Researcher: The target is the bacterial ribosome-associated translation inhibitor RaiA: MLQITVTARHFKAPEELHTAIEQELQKLRRFYPGPLKAHIVLEEERGFKHVEILLNADGEEFVVKEKGDSYIAALNRAVDILVRQLRKQKTRRQGR

The starting minibinder is: HSGEISEEDFEELVKMVLSLMGKASPEQRKKILKALREFIREFRKTGGKSSEKLMQALVNLYLEVKRVGGPEADRVAKFMRRLIFKLQD

Structure prediction before any mutation:
């Protein structure tokens, strides 16, 4: 189960962005099949669009913040980092 | 139960934020106080039960806390992330 909530600071995130967030975060389920909770913070500052992902994977917390010219680009980078972090944890938990 | 912030967690957060203000610049203090007042107002409206406005106020305050930087700000931010997850439930 993947639970997603979103806070957009000072704007209303369009439905297309909500859909993109949901689709991109589905990647995390391939690398962590247990319970996932994510809160996404969207903020524009000084001409850059920031995406921060707060992820709780069965009690373990991960935080990633990325920026870009678009929320989609920042989102993609943030999720790629989380995928790497989840892979690292999976290897450690299953190792030896 | 639906997501909520307990009165104990609320009191601890206010204490932590007020303590952090000693590490903040005057400009940062103004922004933190504004965000803190809004968070307190939203908390009192629902008694800590989750709402869109309460979550927005908490996240706003969280972002201002993070801008202070340093180990005390990091500890407050970590506590606030736990509260964000509690409201999400």
């Amino acid at each position: 189960m993947l639970q997603i909530t979103v806070t957009a600071r000072h704007f209303k995130a369009p439905e297309e962005l909500h859909t993109a967030i949901e689709q991109e975060l589905q990647k995390l389920r391939r690398f962590y099949p247990g319970p996932l909770k994510a809160h996404i913070v969207l903020e524009e500052e000084r001409g850059f669009k920031h995406v921060e992902i707060l992820l709780n994977a069965d009690g373990e917390e991960f935080v990633v913040k990325e920026k870009g010219d678009s929320y989609i680009a920042a989102l993609n980078r943030a999720v790629d980092i989380l995928v790497r972090q989840l892979r690292k944890q999976k290897t450690r938990r299953q190792g030896r | 139960h639906s997501g909520e912030i307990s009165e104990e967690d609320f009191e601890e957060l206010v204490k932590m934020v007020l303590s952090l203000m000693g590490k903040a610049s005057p400009e940062q203090r103004k922004k933190i106080l504004k965000a803190l007042r809004e968070f307190i107002r939203e908390f009192r409206k629902t008694g800590g039960k989750s709402s869109e406005k309460l979550m927005q106020a908490l996240v706003n305050l969280y972002l201002e806390v993070k801008r202070v930087g340093g180990p005390e700000a990091d500890r407050v931010a970590k506590f606030m992330r736990r509260l964000i997850f509690k409201l999400q439930d």

Modeller: All structures and outcomes here come from comparing computed predictions, not from measurement.

Researcher: Is a binder mutant with isoleucine in place of Tyr62 and aspartate in place of Phe85 better, worse or tied?

Modeller: Far worse, as predicted, with no reliable placement. Originally, Tyr62 hydrogen-bonds to target Glu52, and Phe85 rests against target Lys37, Leu54, Leu55, Asn56 and Glu61. Aspartate probably suits that partly greasy, partly acidic patch poorly. The start remains our working design.

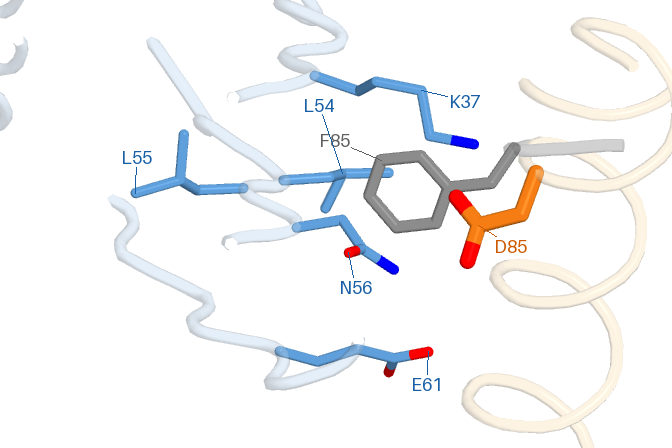
Aspartate (orange) in place of binder Phe85 (gray), overlaid on the earlier pose, with target Lys37, Leu54 and Glu61 (blue). Throughout, dashed lines are the polar contacts of just the one model drawn; only those that persist from model to model count as bonds in the text.

Researcher: Do leucine in place of Asn60, tyrosine in place of Phe85 and tryptophan in place of Gln88 lower affinity?

Modeller: Yes, predicted affinity falls sharply. Asn60 had hydrogen-bonded to target Arg9, and Gln88 to target Gln3, Thr5 and Ala38. The new pose is too uncertain to explain the loss.

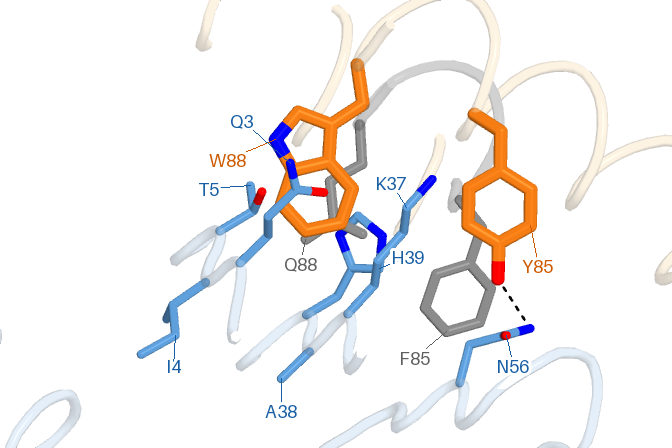
Tryptophan and tyrosine in place of binder Gln88 and Phe85, with target Thr5, Lys37 and Asn56.

Researcher: Do arginine in place of Val59 and serine in place of Ile84 make it stick better?

Modeller: No, modelled binding is far worse, without a dependable pose. Val59 had touched target Thr7 and Val41, and Ile84 target His39 and Leu54. A bulky charge and a small polar group plausibly spoil that packing.

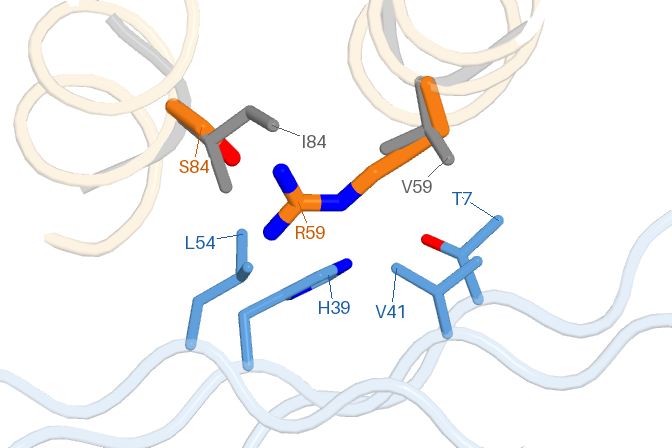
Arginine and serine in place of binder Val59 and Ile84, overlaid on the earlier pose, with target Val41 and Leu54.

Researcher: How would you tag glutamine in place of Asn60 with tryptophan in place of Phe85?

Modeller: Far worse, by prediction. Gln60 keeps the hydrogen bond to target Arg9, Trp85 spreads onto target Ala38 and His39, and both Trp85 and binder Arg81 bond to target Glu61. These contacts don't explain the drop.

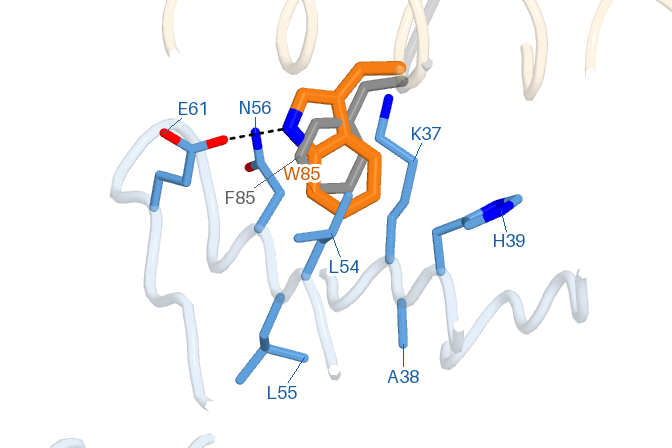
Tryptophan in place of binder Phe85, with target His39, Leu54 and Glu61.

Researcher: Is affinity lower with lysine in place of Arg67 and glutamate in place of Gln88?

Modeller: Yes, it is predicted lower. Lys67 lacks arginine's salt bridges to target Glu43 and Glu45. Glu88 hydrogen-bonds to target His39 instead of Gln3, Thr5 and Ala38. Either loss could matter.

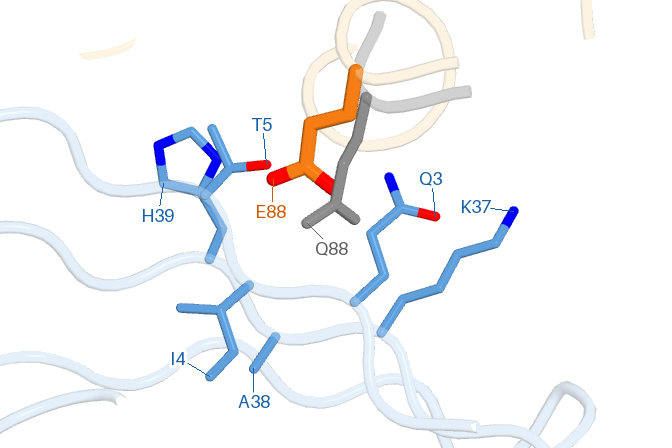
Glutamate in place of binder Gln88, with target Thr5 and His39.

Researcher: Does lysine in place of Arg67 with valine in place of Ile84 improve binding?

Modeller: No, expected binding stays about level, and neither mutation is kept. Valine still reaches target His39 and Leu54. Lys67 again loses the salt bridges, hinting that Glu88 was the previous mutant's problem.

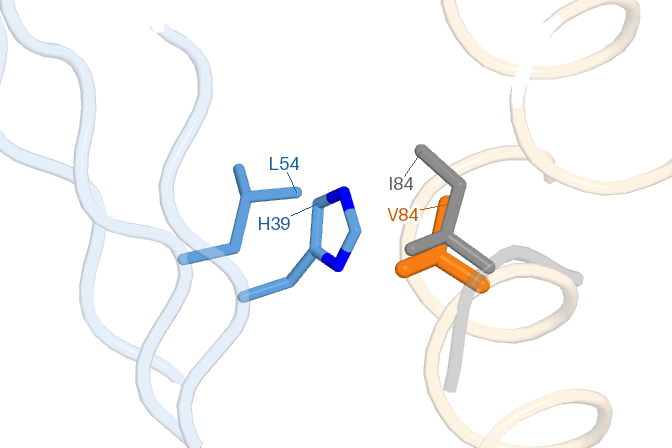
Valine in place of binder Ile84, with target His39 and Leu54.

Researcher: Better, worse or tied: tyrosine in place of Phe85 with methionine in place of Gln88?

Modeller: Predicted worse. Tyr85 hydrogen-bonds to the backbone of target Phe62 but leaves target Lys37 and Asn56, perhaps shifted by its hydroxyl. Met88 lies against target Lys37, Ala38 and His39, without glutamine's hydrogen bonds.

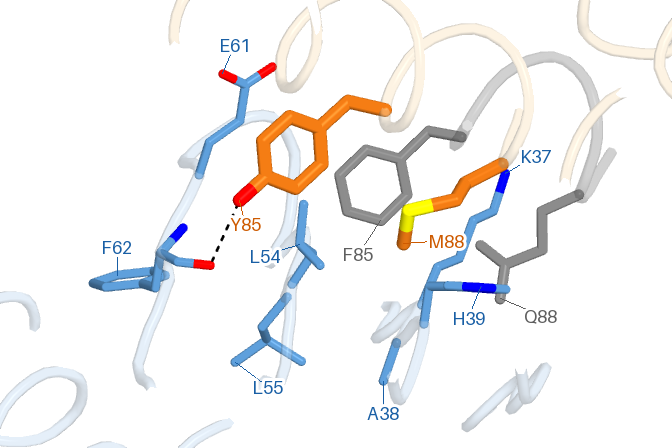
Tyrosine and methionine in place of binder Phe85 and Gln88, with target His39, Leu54 and Phe62.

Researcher: Do threonine in place of Val59 and methionine in place of Gln88 cost affinity?

Modeller: No, predicted affinity rises, and this becomes the working design. Thr59 keeps valine's contacts with target Thr7 and Val41 and adds a hydrogen bond to target His39. Met88 retains the backbone bond to target Gln3 and trades glutamine's other hydrogen bonds for broader packing, reaching target Ile4 and Lys37. Either mutation could be responsible.

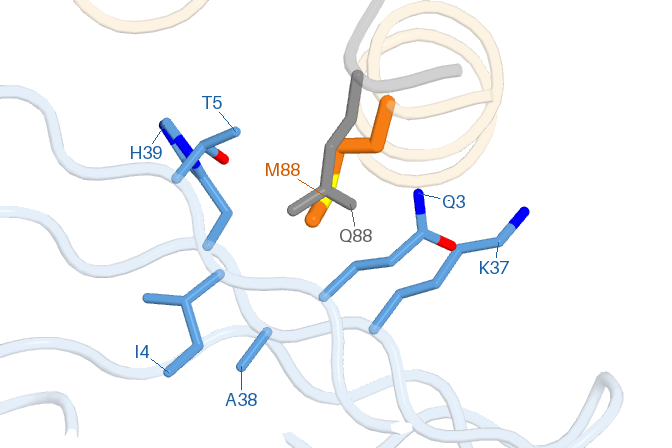
Methionine in place of binder Gln88, with target Gln3, Ile4 and Lys37.

Researcher: Does it stick better with lysine in place of both Arg67 and Arg82, and glycine in place of Ile84?

Modeller: No, computed binding weakens. Lys67 loses the salt bridges, Lys82 loses a marginal touch on target Glu61, and Gly84 abandons target His39 and Leu54. Glycine may also loosen the helix.

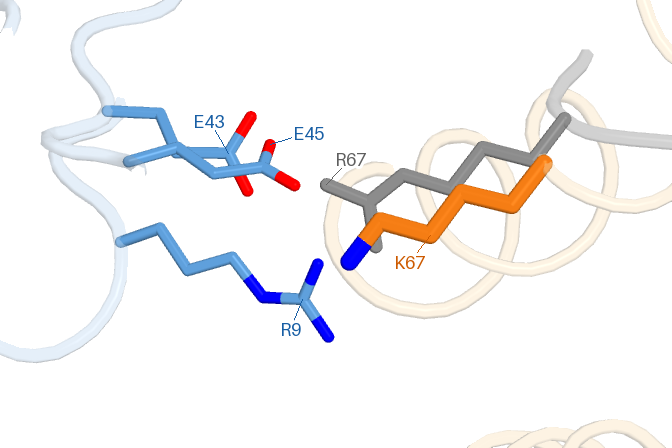
Lysine in place of binder Arg67, with target Arg9, Glu43 and Glu45.

Researcher: How do you rate tyrosine in place of Met55, glutamate in place of Asn60 and glutamine in place of Phe85?

Modeller: Far worse in prediction, with no trustworthy pose. Met55 had leaned on target His39, while Asn60 only grazed target Arg9. Losing Phe85's ring is a plausible cause, though not an isolated one.

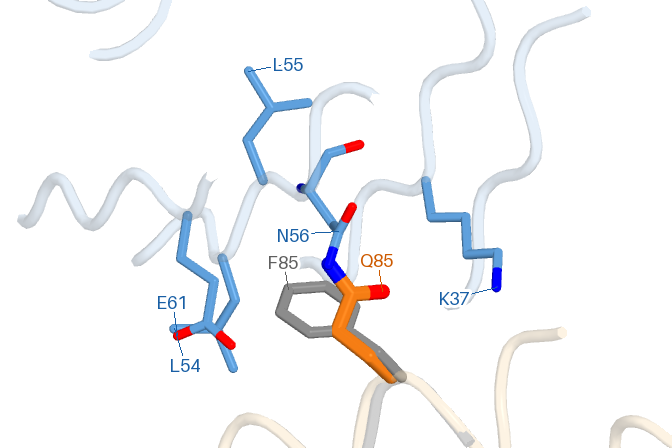
Glutamine in place of binder Phe85, overlaid on the earlier pose, with target Leu54 and Asn56.

Researcher: Is affinity reduced by threonine in place of Arg67 and tryptophan in place of Ile84?

Modeller: Yes, the predicted loss is large, and the placement is uncertain. Threonine cannot replace arginine's salt bridges, and tryptophan may be too big for isoleucine's spot against target His39 and Leu54.

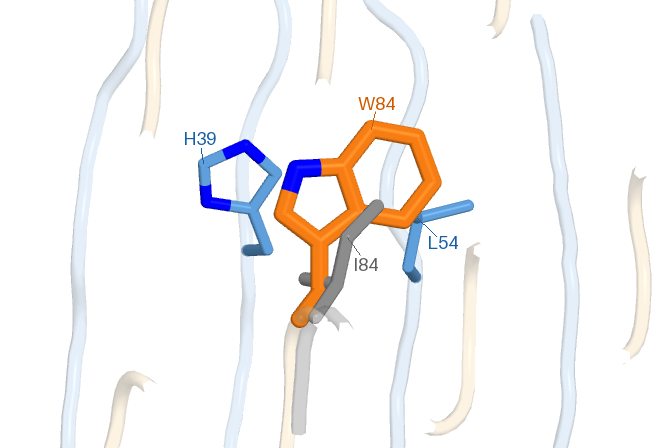
Tryptophan in place of binder Ile84, with target His39 and Leu54.

Researcher: Do arginine in place of Gly47 and glutamine in place of Met88 strengthen binding?

Modeller: No, modelled binding is worse. Gln88 regains hydrogen bonds to target Thr5 and Ala38 but packs less widely, which suggests packing matters more here. Binder position 47 has no stable target contact either way, though replacing a loop glycine could carry its own cost.

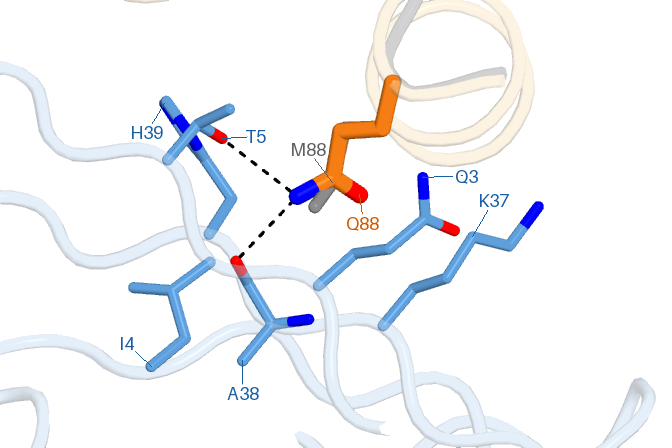
Glutamine in place of binder Met88, with target Gln3, Thr5 and Ala38.

Researcher: Which tag fits alanine in place of Arg82 with threonine in place of Phe85?

Modeller: Worse, as predicted. Arg82 only brushed target Glu61, so the likelier cause is Thr85, which reaches just target Asn56 from the patch the ring covered.

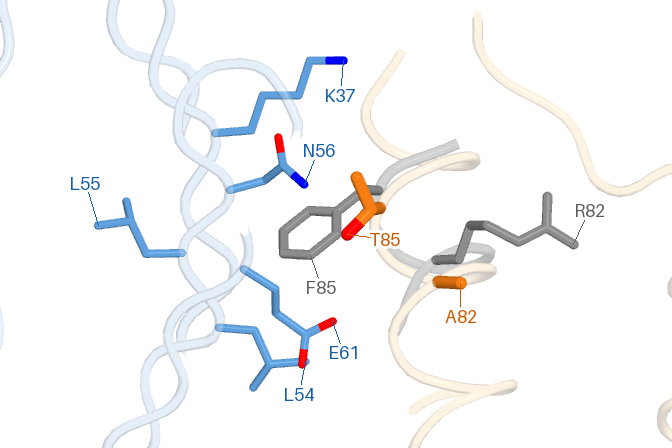
Threonine and alanine in place of binder Phe85 and Arg82, with target Asn56 and Glu61.

Researcher: Does a mutant with glutamate in place of Gln56 and histidine in place of Phe85 retain less affinity?

Modeller: Yes, far less is predicted. Binder position 56 only skims the target either way. His85 loses target Lys37 and Asn56, suggesting that a smaller, more polar ring is a poor substitute.

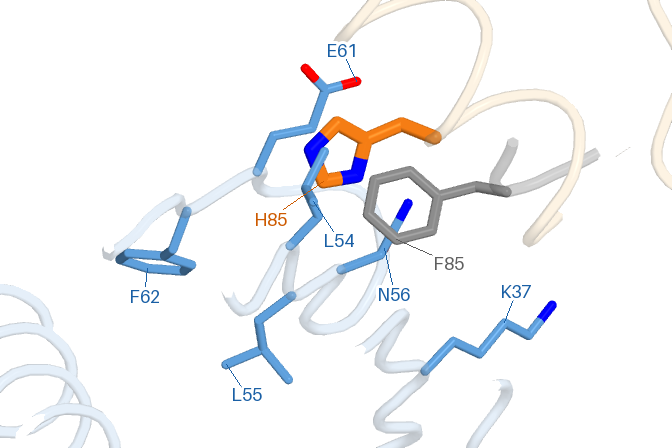
Histidine in place of binder Phe85, with target Lys37, Leu54 and Asn56.

Researcher: Is binding better with aspartate in place of both Asn60 and Glu64, and serine in place of Ala73?

Modeller: Yes, predicted binding improves, and all three join the working design. Asp60 turns a faint contact with target Arg9 into a salt bridge, Asp64 preserves glutamate's bridge to it, and binder Gln56 gains a hydrogen bond to the backbone of target Ala38. Ser73, like alanine, makes no lasting contact, so charge pairing is the likelier explanation.

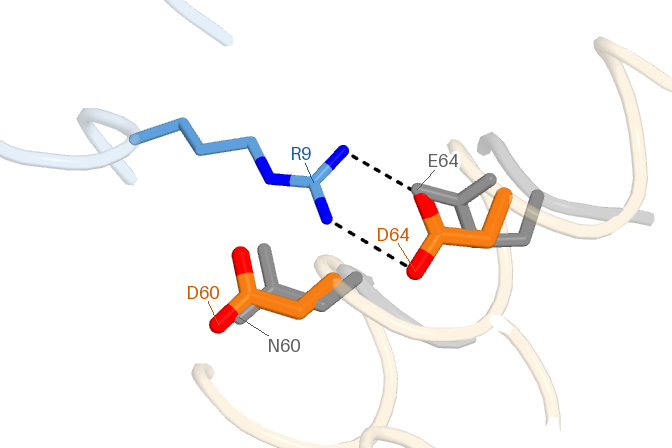
Aspartates in place of binder Asn60 and Glu64, with target Arg9.

Researcher: Is alanine in place of Leu63 with lysine in place of Arg67 better, worse or tied?

Modeller: Predicted better, making this the working design. Ala63 keeps contact with target Arg9 but gives up target Val41. This time Lys67 preserves the bridges to target Glu43 and Glu45, and binder Lys66 no longer sits near the like charge of target Lys65. The smaller alanine may let these charges settle, but its effect isn't isolated.

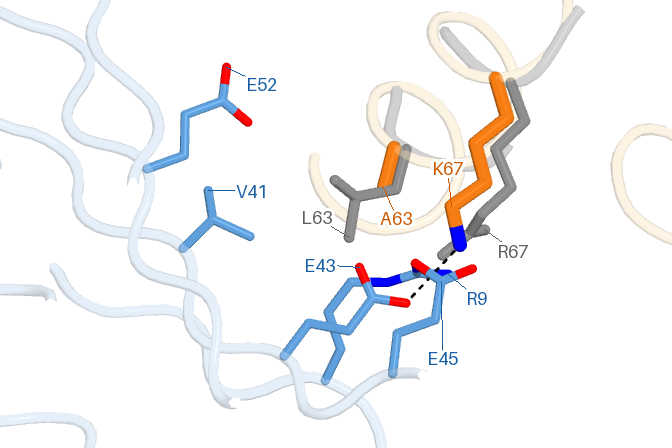
Lysine and alanine in place of binder Arg67 and Leu63, with target Arg9, Val41, Glu43 and Glu45.

Researcher: Does affinity drop with asparagine in place of Tyr62, tyrosine in place of Lys66 and histidine in place of Phe85?

Modeller: Yes, computed affinity drops steeply. Target Glu52 loses both Tyr62's hydrogen bond and Lys66's salt bridge, with Tyr66 touching target Lys65 instead. His85 holds only target Leu54 and Glu61, and binder Met88 slips off target Gln3 and Thr5. These losses probably add up.

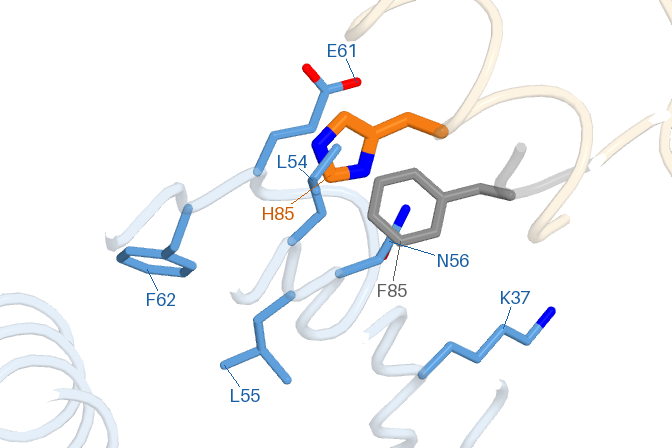
Histidine in place of binder Phe85, with target Leu54 and Glu61.

Researcher: Which design is best overall?

Modeller: The working design, predicted to bind far better than the start and with a confident interface. It carries Thr59, Asp60, Ala63, Asp64, Lys67, Ser73 and Met88: HSGEISEEDFEELVKMVLSLMGKASPEQRKKILKALREFIREFRKTGGKSSEKLMQALTDLYADVKKVGGPESDRVAKFMRRLIFKLMD

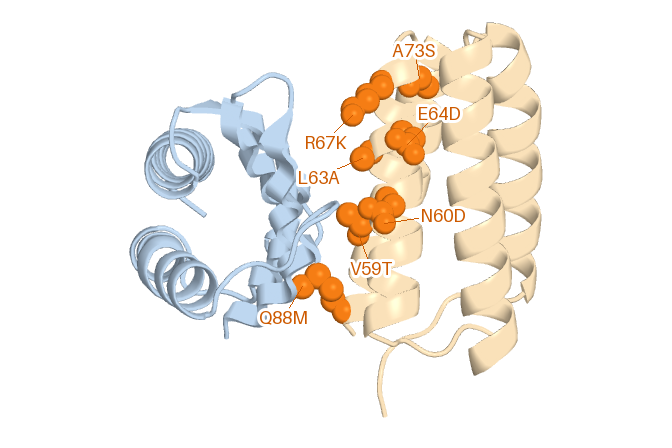
The final complex, with the target pale blue, the binder pale orange and side chains that differ from the start as orange spheres.

Researcher: What does this target want from a binder?

Modeller: The predictions favor two helices laid against the target's strands. One supplies mostly nonpolar packing: phenylalanine at 85 over target Leu54 and its neighbours, isoleucine or perhaps valine at 84, and methionine at 88 along target Gln3 to Thr5.

The other supplies polar partners: threonine at 59 for target His39, aspartates at 60 and 64 for target Arg9, tyrosine at 62 and lysine at 66 for target Glu52, and a positive charge at 67 for target Glu43 and Glu45, with lysine faring best alongside alanine at 63.

Mutations always came in groups, so individual preferences are inferences. Still, the predictions disfavor every mutant that replaces Phe85, even with another aromatic, as well as those with glycine, serine or tryptophan at 84, arginine at 59, or glutamate or tryptophan at 88.